The target is a nitroreductase family protein from Bacillota: MLKDLLKKSRSYRSFDESVTFTEEQLKEFVDHVRYAPSSINRQTLRYRLIFEPDEVREMRPLTTWAIALKDYRLPPEGHHATAFIVICQDTESRLRPENYMKDVGICAQMILLAAAEAGYGGCMIGSFRPDRVAAAFHIPERYAPTLVVALGKPDEEITLVPVGEDGDIRYYRDENGHHFVPKRSLEEILIK

The starting design was a 64-residue minibinder: MDELLEETLKKIKKHFIHLGKSKKKIEEAVKKARKAYAKRDKGKTDEEIEDAIWKKVLELIDHY

The site centred on the target loop G126, S127, F128 and R129, and on the helix that follows with P130, D131 and R132. Binder helices 1 and 3 met this stretch with aromatic and aliphatic side chains, while acidic residues on helix 3 paired with the arginines. Helix 1 also reached target P97 and Y100, and the binder's tail lay against target R13, M124 and L147. All structures and outcomes here were computed, with each effect inferred by comparing modelled interfaces, and none was measured.

The first mutant was E50->G + Y64->N. Binder E50 had sat near the like charge of target D131, while the terminal Y64 had rested on target M124 and L147 and made a backbone hydrogen bond to target R13. The predicted hold on the target was looser than that of the starting design, which was kept. The binder could not be placed reliably. Glycine may have destabilised helix 3, or asparagine may have been too small and polar for the patch under Y64, but the two effects could not be separated.

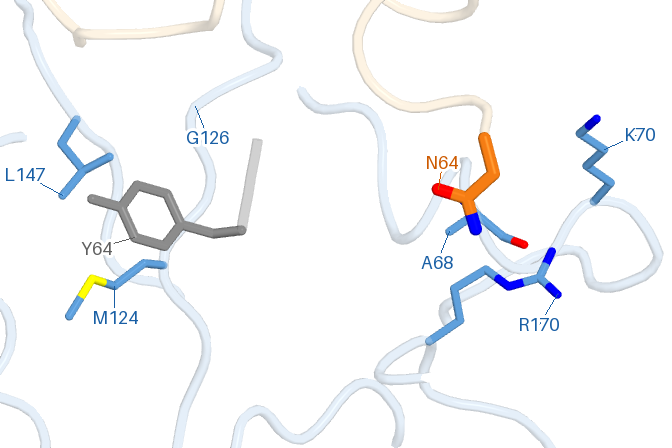
Y64->N laid onto the earlier design's pose near target M124, G126 and L147, with the old side chain gray, the new one orange and target residues blue. The close-ups each come from a single predicted structure, whose polar contacts are dashed; the discussion ignores those that don't recur across predictions.

W54->F changed the helix 3 ring that lay on target R129 and P130. With it in place, the binder appeared in the model to match the starting design, which stayed. Phenylalanine covered the same residues, although the pose shifted and helix 1 rearranged its contacts. A smaller ring seemed sufficient for the proline and the hydrocarbon stem of the arginine.

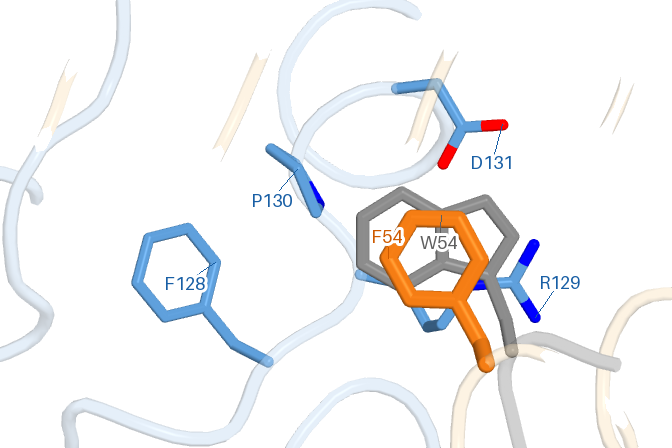
W54->F beside target F128, R129, P130 and D131.

L19->I altered a helix 1 residue that had leaned on target G126. This mutant was predicted to bind far more avidly than the starting design and became the best design so far. I19 settled against target M101 and T146, while binder H18 left P97, packed against Q89 and Y100, and gained a backbone hydrogen bond to Y100. Binder H15 lost its bond to the G126 backbone. Isoleucine branches closer to the backbone than leucine, and that shape probably seated the end of helix 1 better.

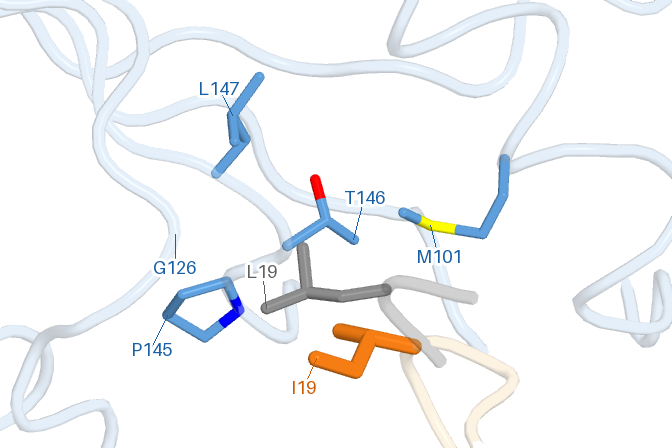
L19->I among target M101, G126, T146 and L147.

G20->P + Y64->H changed a loop glycine that grazed target P97 and the terminal tyrosine, then resting on target M124. Predicted binding deteriorated sharply, and the pair was dropped. No dependable pose emerged. Proline cannot adopt many of the backbone angles open to glycine, and histidine is more polar than tyrosine, so either edit could have been responsible.

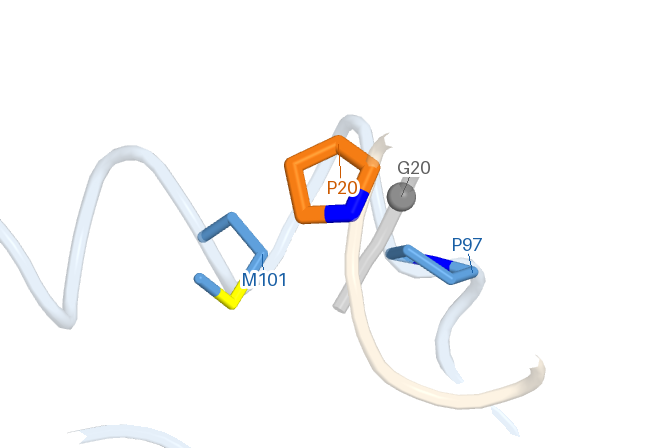
G20->P near target P97 and M101.

In H15->W + L58->Q, the old histidine had lain against target F128 and P130, and the old leucine against S127. The binder was expected to bind more tightly, and both edits were carried forward. W15 offered F128 and P130 a broader ring, while Q58 stayed on S127 and hydrogen-bonded to the F128 backbone. Binder K11 and E50 formed salt bridges with target D131 and R129 respectively, although I19 lost M101 and T146. Better cover of the nonpolar patch was a plausible cause, but neither edit was tested alone.

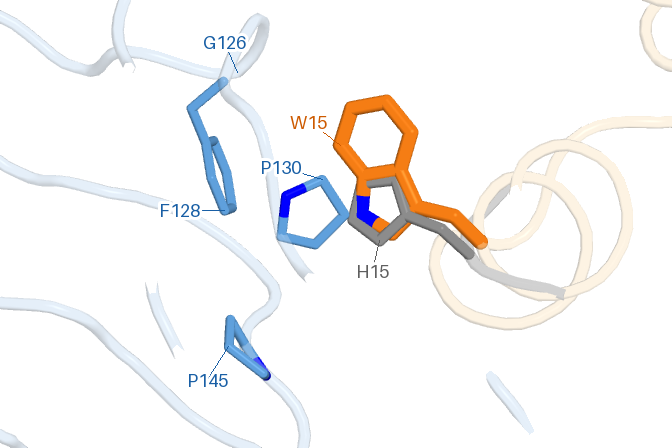
H15->W beside target G126, F128, P130 and P145.

A52->E + Q58->L replaced an alanine with no lasting target contact and reversed the glutamine edit, removing the side chain that sat by target S127 and bonded to the F128 backbone. The modelled hold was tighter, making this the best design so far. L58 packed against S127 and F128 with a backbone hydrogen bond to S127, and W15 gained a bond to the target P145 backbone. E52 still had no regular partner. Leucine may have suited the loop better, though an indirect contribution from E52 remained possible.

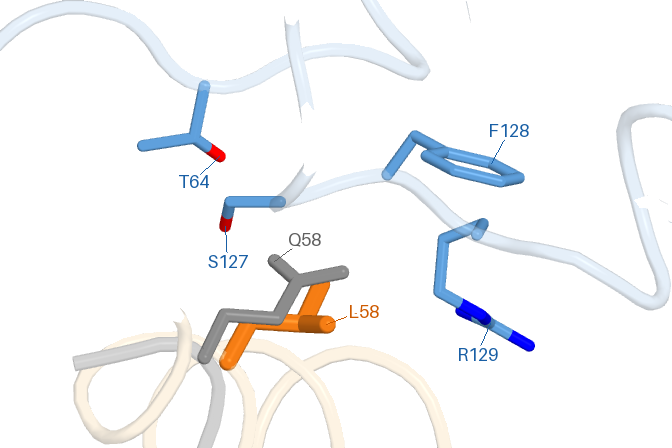
Q58->L beside target T64, S127, F128 and R129.

I17->P changed a helix 1 residue that only brushed target P97. In the model it fell far short of the best design so far and was discarded. P17 brushed the same residue, but binder W15 moved off F128 and lost its P145 backbone bond, lying against D131, A134 and P145 instead. The salt bridge from binder K11 to D131 also broke. Proline lacks the backbone NH that a helix needs, so it probably distorted the segment that positioned the tryptophan.

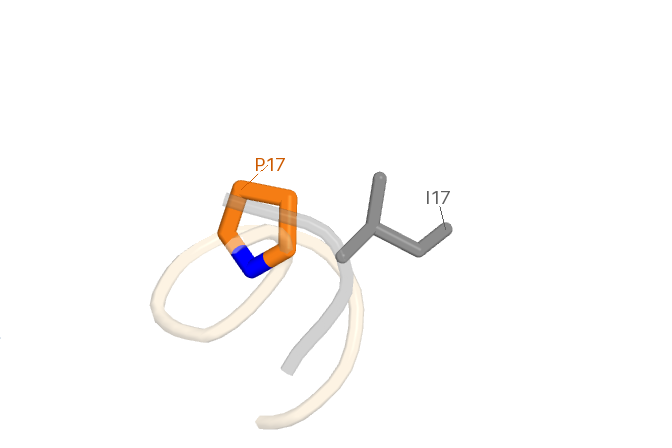
I17->P, with no target residue near enough to be drawn.

E50->D shortened the binder acid near target D131. The mutant was predicted to bind just as the best design so far did, and it was not kept. D50 formed a salt bridge with target R129 but remained near D131, so the attraction may have been too modest to matter beside a like charge.

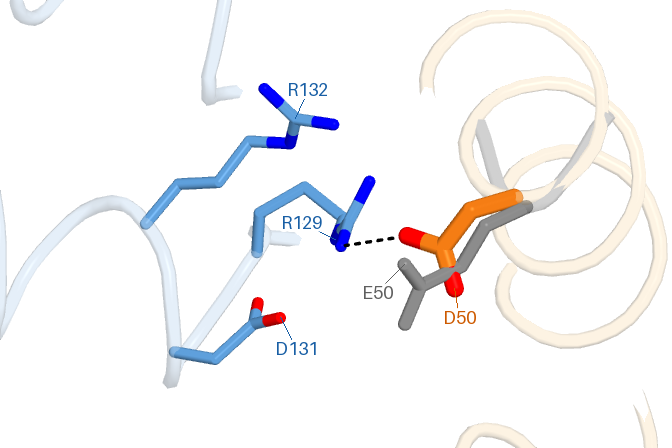
E50->D near target R129, D131 and R132.

K55->E + Y64->F reversed a charge with no persistent target partner and removed the hydroxyl from the tyrosine on target M124. Predicted binding remained comparable, and neither edit was retained. E55 also found no partner. F64 kept the M124 packing and the backbone bond to target R13, adding another to target Y171. The hydroxyl therefore looked dispensable, at least in this pairing.

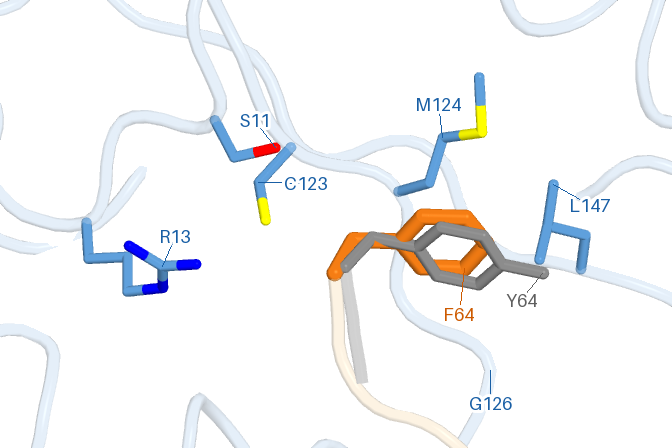
Y64->F among target S11, R13, M124 and L147.

D62->E lengthened an acid in the binder's tail that had no consistent contact with the target. The binder was expected to bind as before, so D62 stayed. E62 likewise engaged nothing, which probably explained the indifference. Binder I19 regained target T146 without an evident benefit.

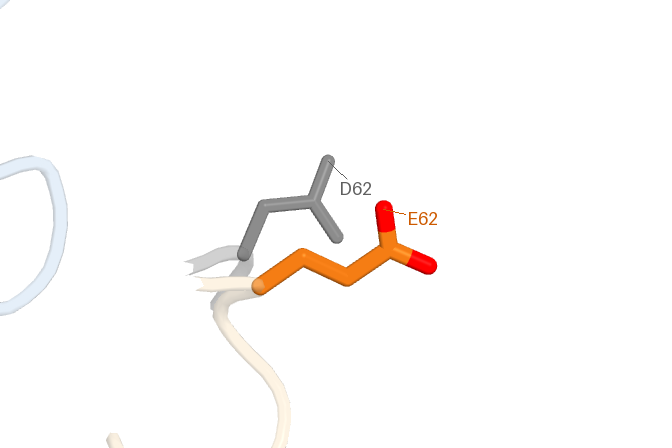
D62->E, with no target residue within drawing range.

E47->D shortened a helix 3 side chain that packed against target R132 and formed a salt bridge with it. The computed hold was neither tighter nor looser, and the edit was set aside. D47 scarcely reached R132, suggesting that this bridge contributed little, perhaps because binder D51 also paired with that arginine.

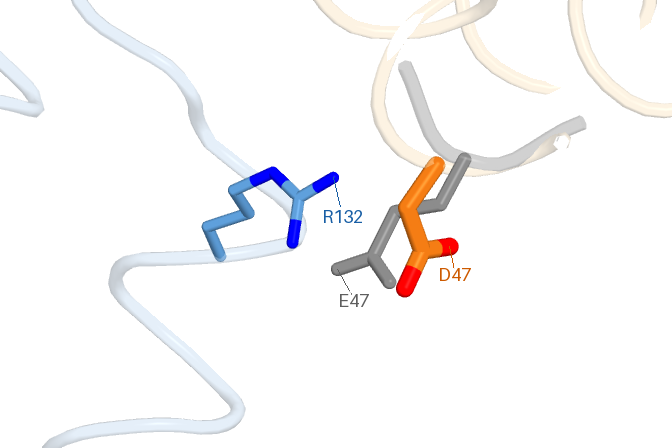
E47->D beside target R132.

E50->N removed the binder charge next to target D131. With it in place, the modelled binder appeared to match the best design so far, which was retained. N50 hydrogen-bonded to target R129, while binder K11 lost its bridge to D131. Since glutamate, aspartate and asparagine fared alike, the charge at position 50 seemed to matter little.

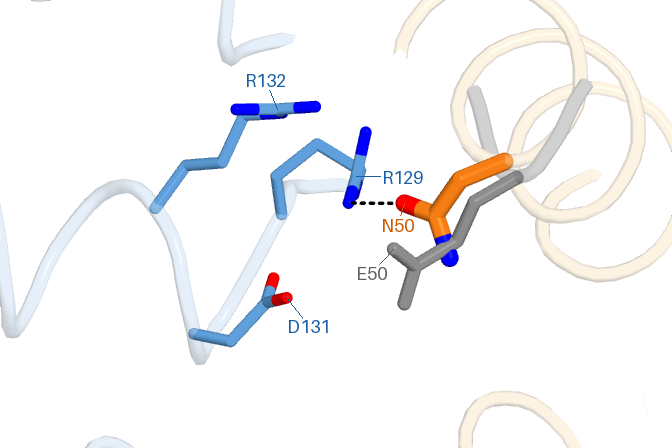
E50->N near target R129, D131 and R132.

D51->N neutralised the binder acid that bridged target R129 and R132. This mutant was expected to bind about as well as the best design so far and was not adopted. N51 hydrogen-bonded to both arginines, and binder E50 took up a salt bridge with R132. The neighbouring acid may have compensated, so this did not show that the whole acidic cluster was expendable.

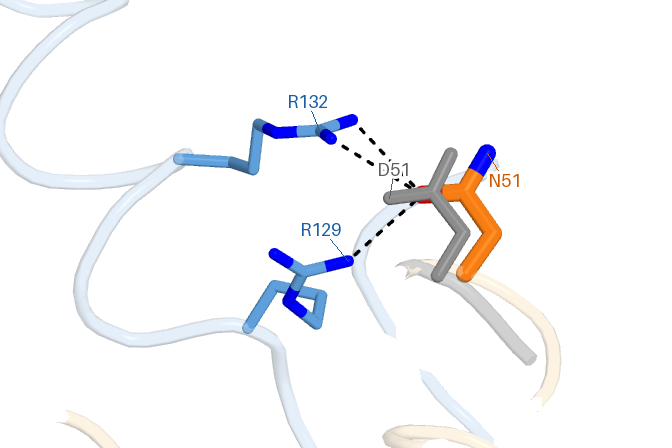
D51->N facing target R129 and R132.

W54->Q put a flexible polar side chain in place of the ring on target R129 and P130. Predicted binding deteriorated, and tryptophan stayed. Q54 kept R129 but lost P130, and binder W15 and H63 lost their hydrogen bonds to the target backbone at P145 and A66 respectively. Given that phenylalanine had been tolerated earlier, the likely requirement was a nonpolar face over the proline.

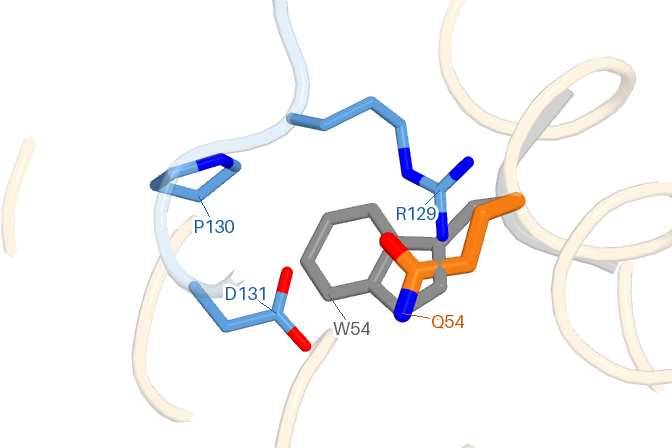
W54->Q beside target R129, P130 and D131.

H18->L + L58->F changed both contacting helices. H18 had packed against target Q89, Y100, A144 and T146, with hydrogen bonds to Y100 and the backbone of A144 and P145, while L58 had lain on S127 and F128. The binder was predicted to bind as before, and the pair was not kept. L18 retained A144, T146 and the backbone bond to Y100. F58 spread onto target T64 and R129 but lost the backbone bond to S127, and binder E59 and H63 lost contacts with the target's T64 to I67 loop. The edits could have been individually neutral or could have offset each other.

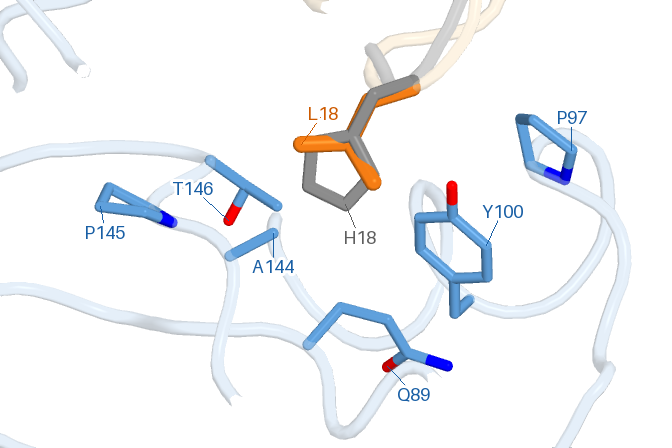
H18->L among target Q89, Y100, A144 and T146.

H18->I changed the same histidine alone, removing its side-chain hydrogen bonds around target Y100, A144 and P145. The predicted hold was tighter, and the edit was carried forward. I18 kept the backbone bond to Y100 and packed against A144, while binder I19 regained T146 and W54 reached D131. The sparser contacts at position 18 did not themselves explain the gain. A compact nonpolar group may have been cheaper to bury than histidine, or may have let its neighbours settle better.

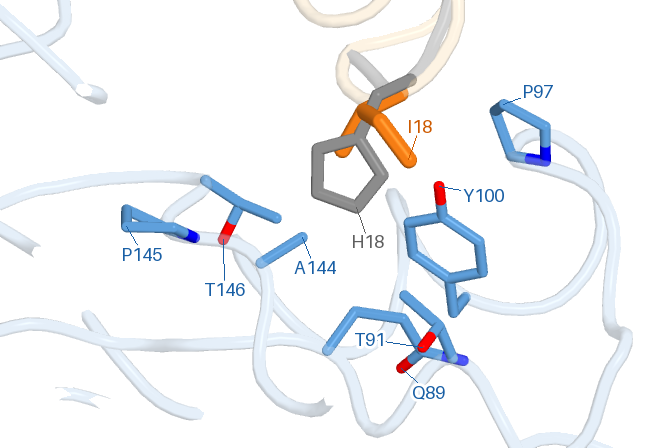
H18->I among target Q89, T91, Y100, A144 and T146.

K14->R exchanged the binder base that formed a salt bridge with target E141. The model put it level with the best design so far, and lysine stayed. R14 made the same bridge, so either positive side chain seemed to serve.

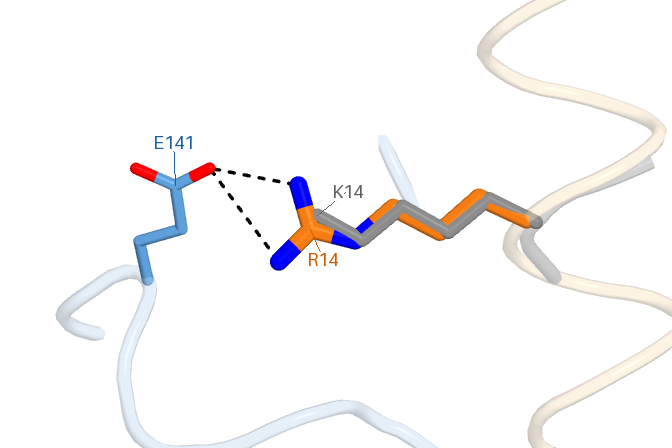
K14->R facing target E141.

I17->L changed the helix 1 residue that skimmed target P97. This mutant was predicted to bind just as the best design so far did, and it was not adopted. L17 made the same marginal contact. Set against the proline result, this suggested that position 17 mattered mainly for keeping the helix intact.

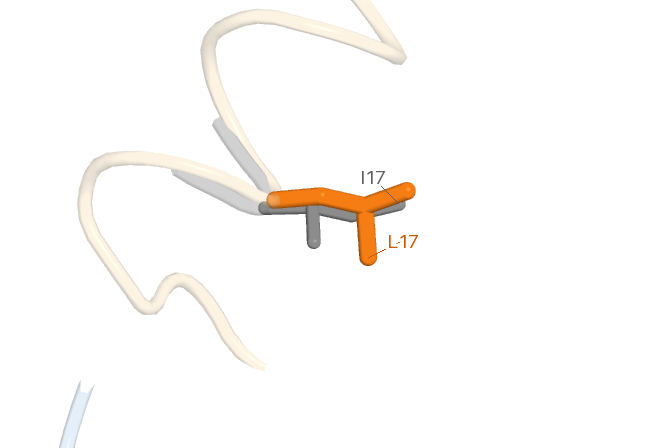
I17->L, with no target residue close enough to show.

The best design overall carried H15->W + H18->I + L19->I + A52->E. It had a confidently modelled interface and was predicted to bind far better than the starting design.

Its sequence was: MDELLEETLKKIKKWFIIIGKSKKKIEEAVKKARKAYAKRDKGKTDEEIEDEIWKKVLELIDHY

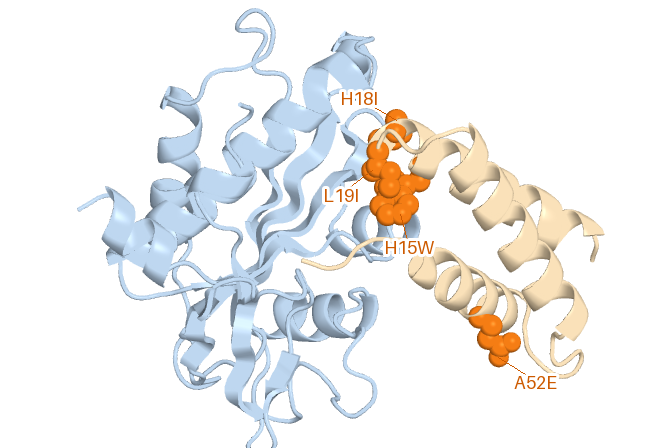
The whole final complex, with the target pale blue, the binder pale orange and the side chains that differ from the start shown as orange spheres.

For this target, the predictions favored nonpolar cover of the S127 to P130 stretch and the neighbouring strand. On binder helix 1, that meant isoleucine at 19 by target T146, the largest gain from a single edit, and isoleucine at 18 by Y100 and A144. Tryptophan at 15 lay over F128 and P130, though its benefit was never isolated. On helix 3, they favored an aromatic ring at 54 over R129 and P130, with leucine at 58 on S127 and F128 in the best combination. In the tail, I61 rested on target G126 and S127 and H63 on the T64 to I67 loop, both untested, while tyrosine or phenylalanine at 64 covered target M124.

Around that core, binder K11 and K14 faced target D131 and E141, and the acids at 47, 50 and 51 faced the target's arginines. Conservative edits at 14, 47, 50 and 51 made little predicted difference, and E52 had no demonstrated role. The predictions argued most clearly against proline at 17 and glutamine in place of the ring at 54. Glycine at 50, proline at 20 and asparagine or histidine at 64 also looked risky, although each was seen only alongside another edit.